# Designing a minibinder for a gamma carbonic anhydrase family protein

The target is a gamma carbonic anhydrase family protein from an Actinomycetota bacterium.

Target sequence: MPIYELDGRMPSIDSTAFVHPDAVLIGDVRIGKRASIWPSAVLRGDSSYISVGDETSIQDGTIIHCQTTNPTIIGSRCIIGHNTHLEGCVVEDKCLIGSGSTVLEEALVKSGALVAAQSLVPPGKIIPSNALAMGVPVKIRENAVAENIFEEGVQHYLHLCNLYKRTLREIN

Starting binder sequence: SDYVVLVFPDGDDDSVSDKDIIHFFAAYARSHGYDVDDDGLDDLSDDELEEKIKKLIKIFVKIMI

Folding the sequences together gives this model.
């Protein structure tokens, strides 16, 4: 399992979290309760730190880096879609970052927001709570996202975490 | 209808139109096997457009699961 200490800094992974064997974690990476890190995700906490809140899924192929002055902070109960790039941003609780999107330094995605697939959230951009952000770079529709719309997806990944922890087995 | 990727030039206003939202999400849903329609939008009331947006966002969230 490619989990690395670097310069005395090591990942802190809650015992209830699931980290797929093909994920790569380097340095100061903090993984919360029942969070999940999926195949080919890379979390590189070599400059400042990366924090992943409780029950958040970091899905397949997602690349997360941080910057010296900008840690990457992802809240709880988020869905971070496949092949995303997050670097030096803050994503508050209960957000969905659509597959293939990029969220850059000093961006703030406020709670309950939806970033649609294949979007670019540029440096410093603020996405209001419960807003829809979409496009390259994103445009915003305020109050477009119903409360709790992501709950089913969060629960699905909690179920998958249990399934994978119980039954996943490498075949030689 | 073709797959849609929205690219916004610098200096434009920060909002996105109902039609752009509907076209993007309908194309995205069709590319994932959903039978959804984004024709005839000029004939829809504001309330009908909003309801269509809500439905399409729900489909999008299901795709992301």
């Amino acid at each position: 399992m490619p989990i690395y200490e670097l310069d005395g800094r090591m990942p802190s992974i809650d015992s209830t979290a699931f980290v797929h064997p093909d994920a790569v974690l380097i340095g100061d990476v903090r993984i919360g309760k029942r969070a999940s890190i999926w195949p080919s995700a890379v979390l590189r906490g070599d400059s400042s730190y990366i924090s992943v809140g409780d029950e958040t899924s970091i899905q397949d192929g997602t690349i997360i880096h941080c910057q010296t002055t900008n840690p990457t902070i992802i809240g709880s109960r988020c869905i971070i879609g496949h092949n995303t790039h997050l670097e030096g941003c803050v994503v508050e609780d209960k957000c969905l970052i659509g597959s293939g999107s990029t969220v850059l330094e000093e961006a703030l995605v406020k709670s309950g927001a939806l970033v649609a697939a294949q979007s670019l959230v540029p440096p410093g951009k603020i996405i209001p709570s419960n807003a829809l952000a979409m496009g390259v770079p994103v445009k915003i529709r305020e109050n477009a996202v119903a409360e709790n719309i992501f709950e089913e997806g969060v629960q699905h990944y909690l179920h998958l975490c249990n399934l994978y922890k119980r039954t996943l087995r490498e075949i030689n | 209808s073709d797959y849609v990727v929205l690219v916004f030039p610098d200096g434009d206003d920060d909002s996105v139109s109902d039609k752009d939202i509907i076209h993007f999400f309908a194309a995205y849903a069709r590319s994932h096997g959903y039978d959804v329609d984004d024709d005839g939008l000029d004939d829809l009331s504001d309330d009908e457009l909003e309801e269509k947006i809500k439905k399409l966002i729900k489909i999008f969230v299901k795709i992301m699961i």

All structures and changes in binding described here come from computation, not from experiment.

## Trial 1: L6A/F60I

What happens when the binder receives L6A/F60I?

Result: It underperforms the starting design in silico, and both replacements are dropped. In the binder's opening loop, A6 keeps the backbone hydrogen bond to target V136 but loses leucine's contact with target M134. In helix 2, F60 rests against target L114, A116 and A117, whereas I60 finds no lasting partner. Either loss of nonpolar contact could be responsible.

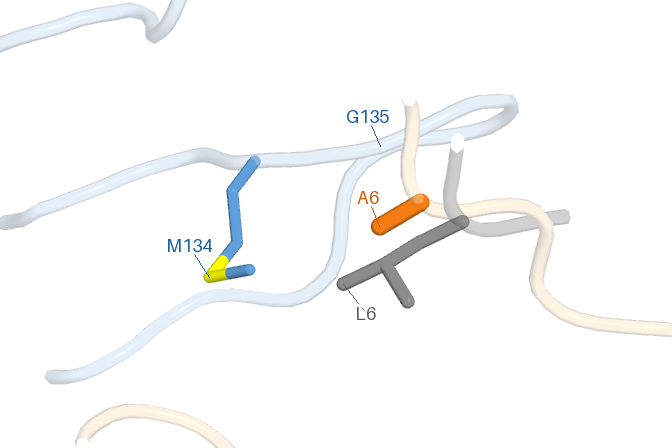
L6A beside target M134 and G135, with the old side chain gray, the new one orange and target residues blue. Here and below, any dashes link polar atoms that lie close in one sampled model; the text goes by what most predictions agree on, which may be fewer bonds.

## Trial 2: D12E/I21H/I57L/K58M

How does D12E/I21H/I57L/K58M compare with the start?

Result: It underperforms by a wide margin in silico and is discarded. The binder cannot be placed reliably, so its new contacts are unknown. Of the original residues, only I21 in helix 1 is well engaged, against target L132, M134 and R141. A polar histidine may suit that largely greasy patch poorly.

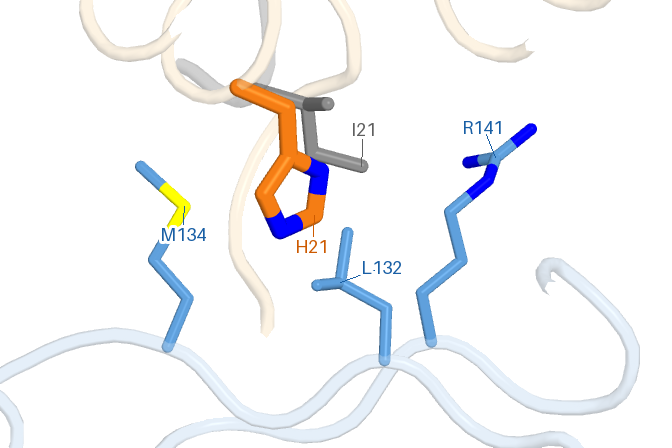
I21H near target L132, M134 and R141.

## Trial 3: V7I/D13E/I21L/I57L

What does V7I/D13E/I21L/I57L do?

Result: In silico, the variant badly underperforms the start, which stays in place. Again the binding position is uncertain. Originally, binder I21 lies against the target, D13 has a backbone hydrogen bond with target K139, and V7 and I57 only graze the surface. These contacts do not explain why such conservative replacements cost so much.

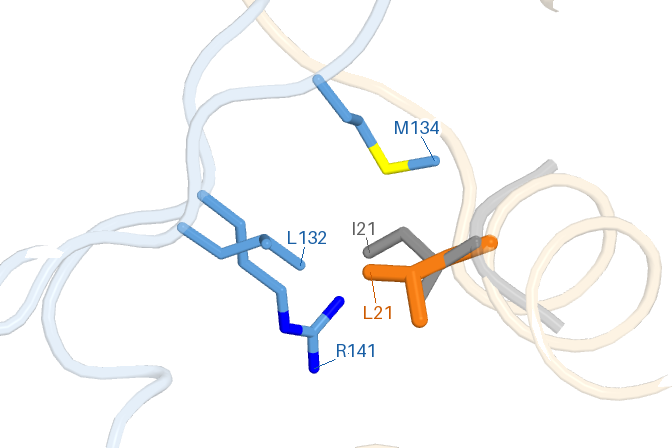
I21L near target L132, M134 and R141.

## Trial 4: V16P/D43E/I65Q

How does the binder fare with V16P/D43E/I65Q?

Result: It outperforms the start in silico and becomes the best design so far. P16 retains valine's contacts and also fits against target I140 and R141, perhaps because its ring steadies the loop. E43 has no regular target partner, while Q65 keeps target E152 and G153 but leaves H156.

Elsewhere, binder S15 gains a hydrogen bond to target I140 and binder E50 a salt bridge to target R141, though binder D14 loses its bridge to target K125. No replacement can be credited alone.

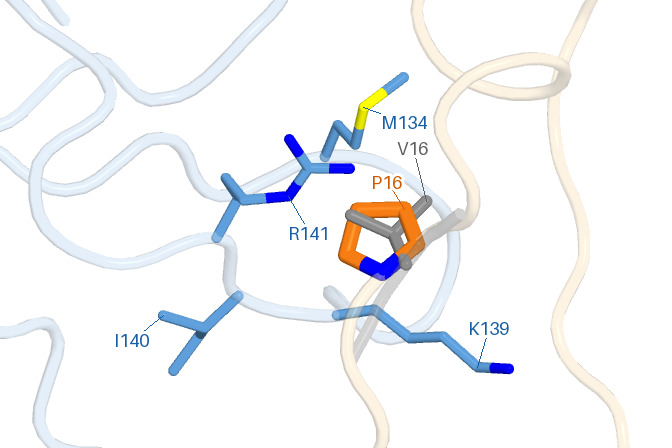
V16P beside target M134, K139, I140 and R141.

## Trial 5: Y3G/D14Q/F25E

What follows from Y3G/D14Q/F25E?

Result: This set underperforms the best design so far in silico and is not kept. Binder F25 covers target A116, L132 and M134, while E25 merely brushes that patch, probably a poor home for a charge. In the binder's loop, Q14 sits more loosely against target K139, and G3 gives up a faint contact with target Q118.

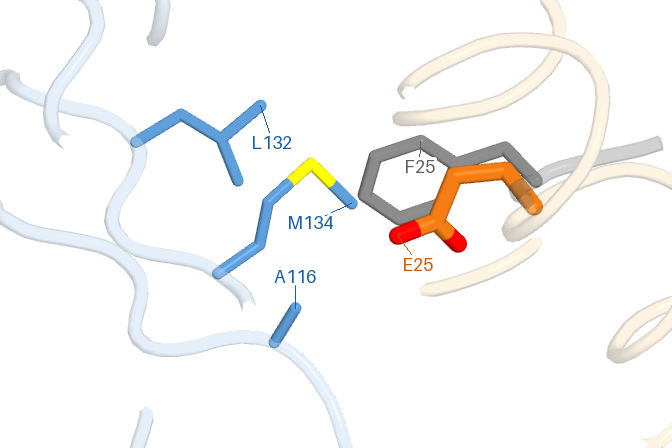
F25E near target A116, L132 and M134.

## Trial 6: G11D/M64E

What is the effect of G11D/M64E?

Result: The pair outperforms the best design so far in silico, and both replacements carry forward. Where glycine had no partner, D11 forms a salt bridge with target K139. E64 keeps methionine's contact with target L96 and hydrogen-bonds to the backbone and side chain of target S99. Each acid meets a complementary group, which plausibly explains the gain.

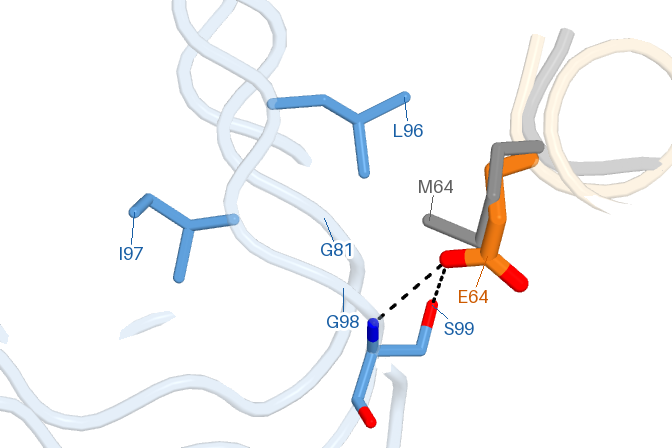
M64E beside target L96, G98 and S99.

## Trial 7: E50D/F60I

Where does E50D/F60I leave the design?

Result: It underperforms in silico, so the trial 6 design stands. D50 preserves the salt bridge to target R141, but I60 again loses target L114, A116 and A117. Position 60 is the likelier cause, as branched isoleucine lacks the reach and flat face of phenylalanine.

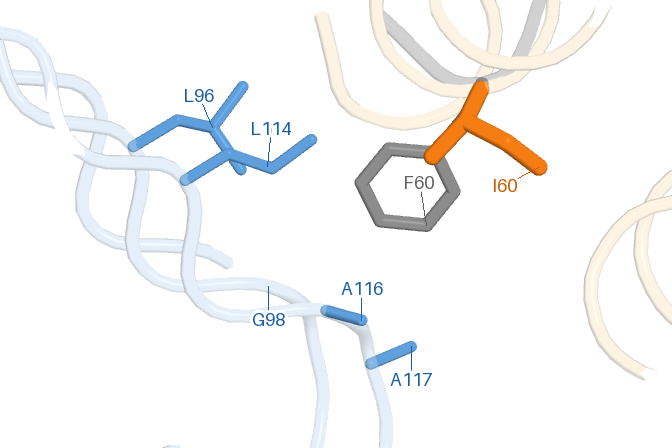
F60I near target L114, A116 and A117.

## Trial 8: S15V/F25L/V61A

How does S15V/F25L/V61A perform?

Result: In silico it underperforms the best design so far and is set aside. V15 lacks the hydroxyl that bonded to the backbone of target I140. L25 fails to hold the patch that F25 covered, and A61 keeps target F150 but loses I149. Smaller nonpolar side chains seem to leave these surfaces underfilled.

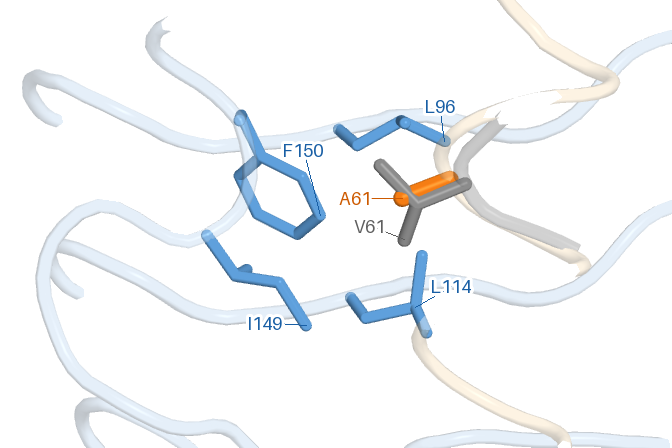
V61A near target L96, L114, I149 and F150.

## Trial 9: Y3L/V4P/D13S/S15E

What comes of Y3L/V4P/D13S/S15E?

Result: The variant outperforms the trial 6 design in silico and becomes the best design so far. L3 now leans on target Q118, and P4 makes a backbone hydrogen bond to it, where their predecessors had little or no contact. S13 preserves the backbone bond to target K139. E15 trades serine's bond to target I140 for close contact and a salt bridge with target R141. The gain may come from either stretch of the loop.

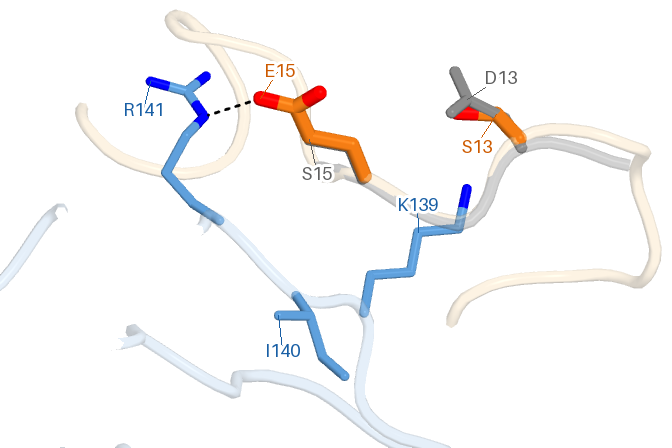
D13S/S15E beside target K139, I140 and R141.

## Trial 10: S13Y/D18W/Y28L

How does the design respond to S13Y/D18W/Y28L?

Result: It underperforms heavily in silico, and nothing is retained. Y13 loses the backbone hydrogen bond to target K139. W18 lies against target R141 but cannot supply aspartate's salt bridge, and L28 scarcely reaches target A117, where tyrosine rested. Binder D14 also loses its backbone bond to target I140, suggesting a disturbed loop.

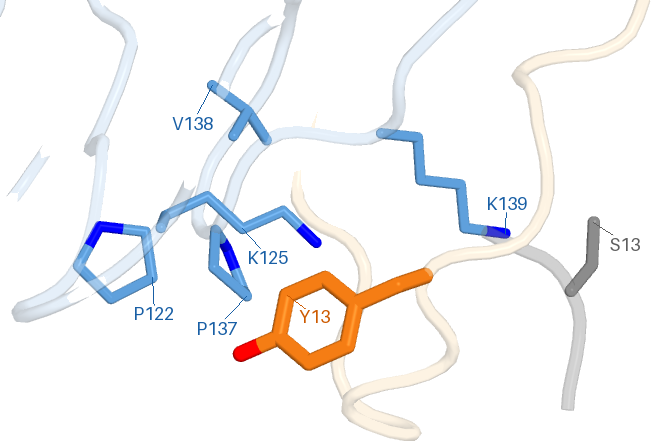
S13Y near target K125, P137 and K139, with the old binder overlaid on the new pose.

## Trial 11: P4F/D14A/F25Q

What changes with P4F/D14A/F25Q?

Result: The best design so far outperforms this variant in silico and is kept. F4 loses the backbone bond to target Q118. A14 loses both the backbone bond to target I140 and the salt bridge to target K125, which D14 has regained by this stage. Polar Q25 only skims the nonpolar patch that F25 occupied.

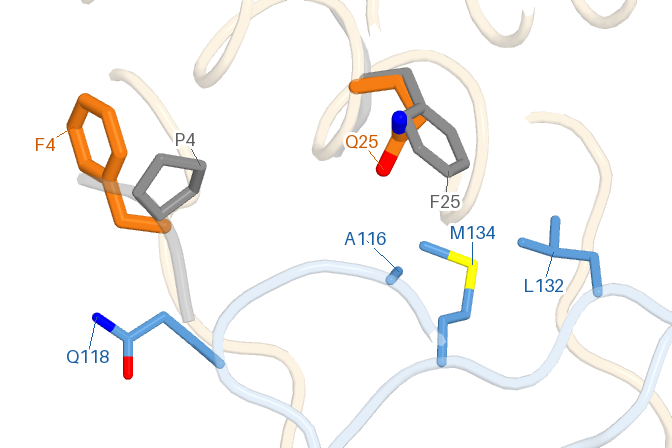
P4F/F25Q with target A116, Q118, L132 and M134.

## Trial 12: L6F/E15L

How does L6F/E15L fare?

Result: The pair underperforms in silico and is dropped. F6 keeps the backbone bond to target V136, but its ring adds no lasting contact. L15 gives up the salt bridge to target R141. Binder S13 also loses its bond to target K139, and binder F25 slips off target M134, so the cost may be distributed.

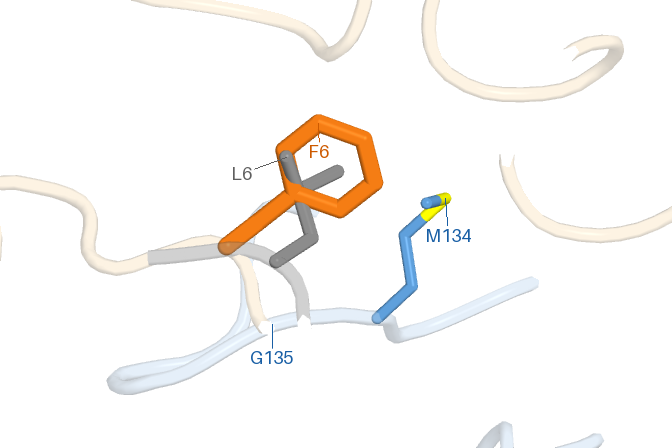
L6F beside target M134 and G135.

## Trial 13: P9K/D11G/E15T/Q65R

What does P9K/D11G/E15T/Q65R bring?

Result: It roughly matches the best design so far in silico and is not adopted. G11 and T15 forfeit the salt bridges to target K139 and R141, although T15 settles against target I140. R65 exchanges target G153 for H156, and binder position 9 remains unengaged. Either the new contacts compensate or those bridges contribute little.

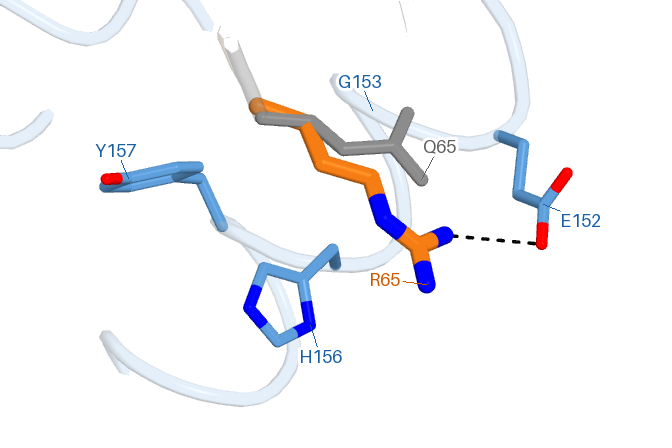
Q65R near target E152, G153, H156 and Y157.

## Trial 14: F8L/E15L/I21A/F60L

What happens with F8L/E15L/I21A/F60L?

Result: The variant underperforms severely in silico and is discarded. L8 still meets target K139 but loses target G135 and the backbone bond to V136. L15 touches target R141 without a salt bridge, A21 retains only target M134, and L60 loses phenylalanine's contacts altogether. Shrinking several nonpolar side chains together probably removes too much buried surface.

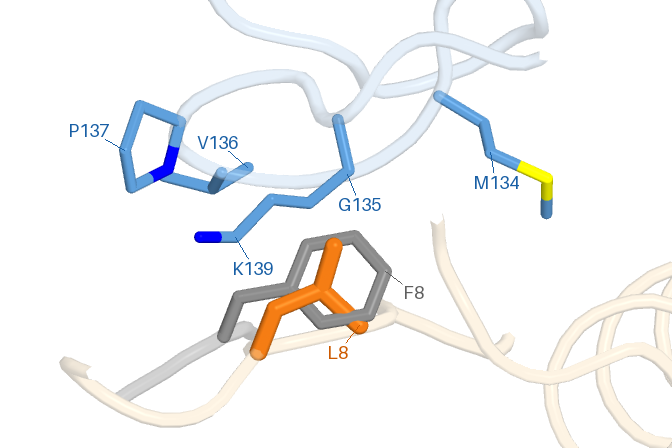
F8L beside target G135, V136 and K139.

## Trial 15: V7F/D18Y/F25Y

How does V7F/D18Y/F25Y compare with the best design so far?

Result: By a large margin it underperforms in silico, so it goes no further. F7 makes fuller contact with target V136, but Y18 meets target R141 without the salt bridge. Y25 keeps target L132 while losing A116 and M134, hinting that even an added hydroxyl fits poorly there.

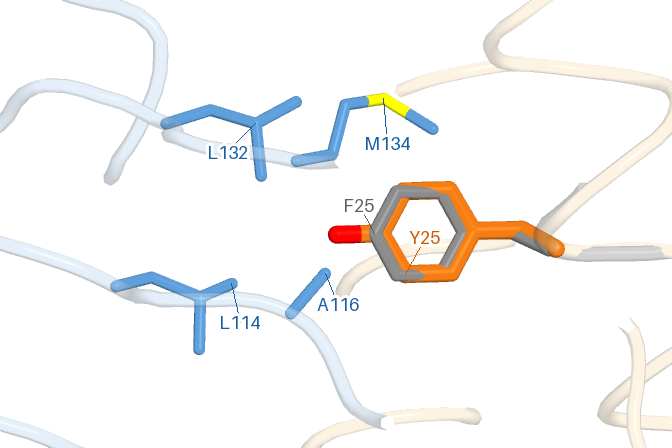
F25Y near target L114, A116, L132 and M134.

## Trial 16: H23R/L44M

What is the outcome of H23R/L44M?

Result: The variant is about level in silico with the best design so far, which stays. Neither binder position, 23 in helix 1 or 44 in a loop, holds the target before or after replacement, consistent with the lack of change.

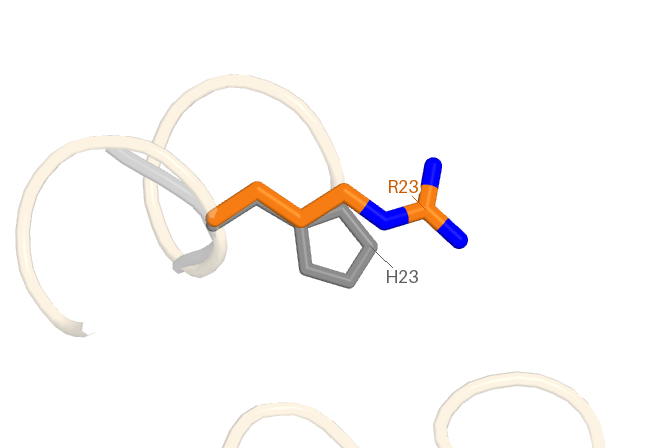
H23R, with no target residue close enough to be drawn.

## Trial 17: E15Q/I21L/Q65M

What does E15Q/I21L/Q65M do to the design?

Result: It underperforms in silico, and the replacements are dropped. Neutral Q15 loses the salt bridge to target R141, while binder S13 and P16 lose their backbone bonds to the target. L21 keeps isoleucine's partners. M65 lies along target E152, G153 and H156 but lacks glutamine's hydrogen bond to G153. Lost polar contacts are a plausible cause.

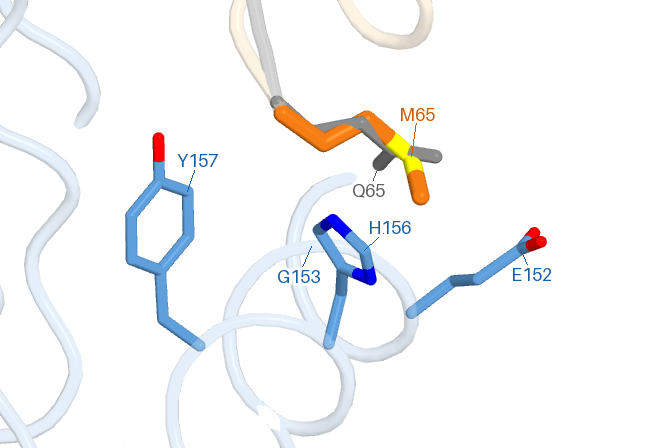
Q65M near target E152, G153, H156 and Y157.

## The best design

The trial 9 design is the best overall and far outperforms the start in silico, with a confidently predicted interface. It combines V16P/D43E/I65Q, G11D/M64E and Y3L/V4P/D13S/S15E.

Final binder sequence: SDLPVLVFPDDDSDEPSDKDIIHFFAAYARSHGYDVDDDGLDELSDDELEEKIKKLIKIFVKIEQ

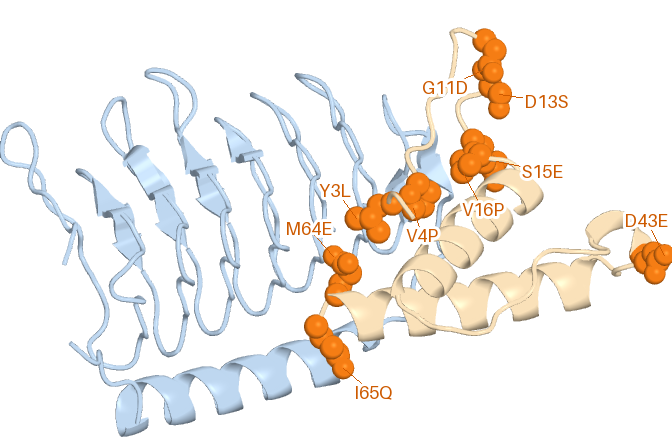
The final complex, with the target pale blue, the binder pale orange and side chains that differ from the start as orange spheres.

## What this target wants from a binder

Because every trial combines replacements, preferences at single positions are inferences.

The predictions favor a substantial nonpolar face. Binder I21, F24, F25, Y28 and F60 cover target L114, A116, A117, L132 and M134, while binder V61 meets target I149 and F150. Phenylalanine looks especially suitable at 25 and 60, as every variant replacing either underperforms.

They also favor a binder loop anchored by backbone hydrogen bonds: P4 to target Q118, L6 and F8 to target V136, and S13, D14 and P16 to target K139 through R141.

Around these contacts, the favored binder pairs acids at 11, 14, 15 and 18 with target K139, K125 and R141, although those at 11 and 15 are dispensable in one combination. At the binder's tail, E64 and Q65 offer hydrogen bonds to target S99 and G153.

The predictions disfavor smaller or more polar side chains on the nonpolar face, aromatic rings in place of binder D18, and loop replacements that break backbone pairing with the target.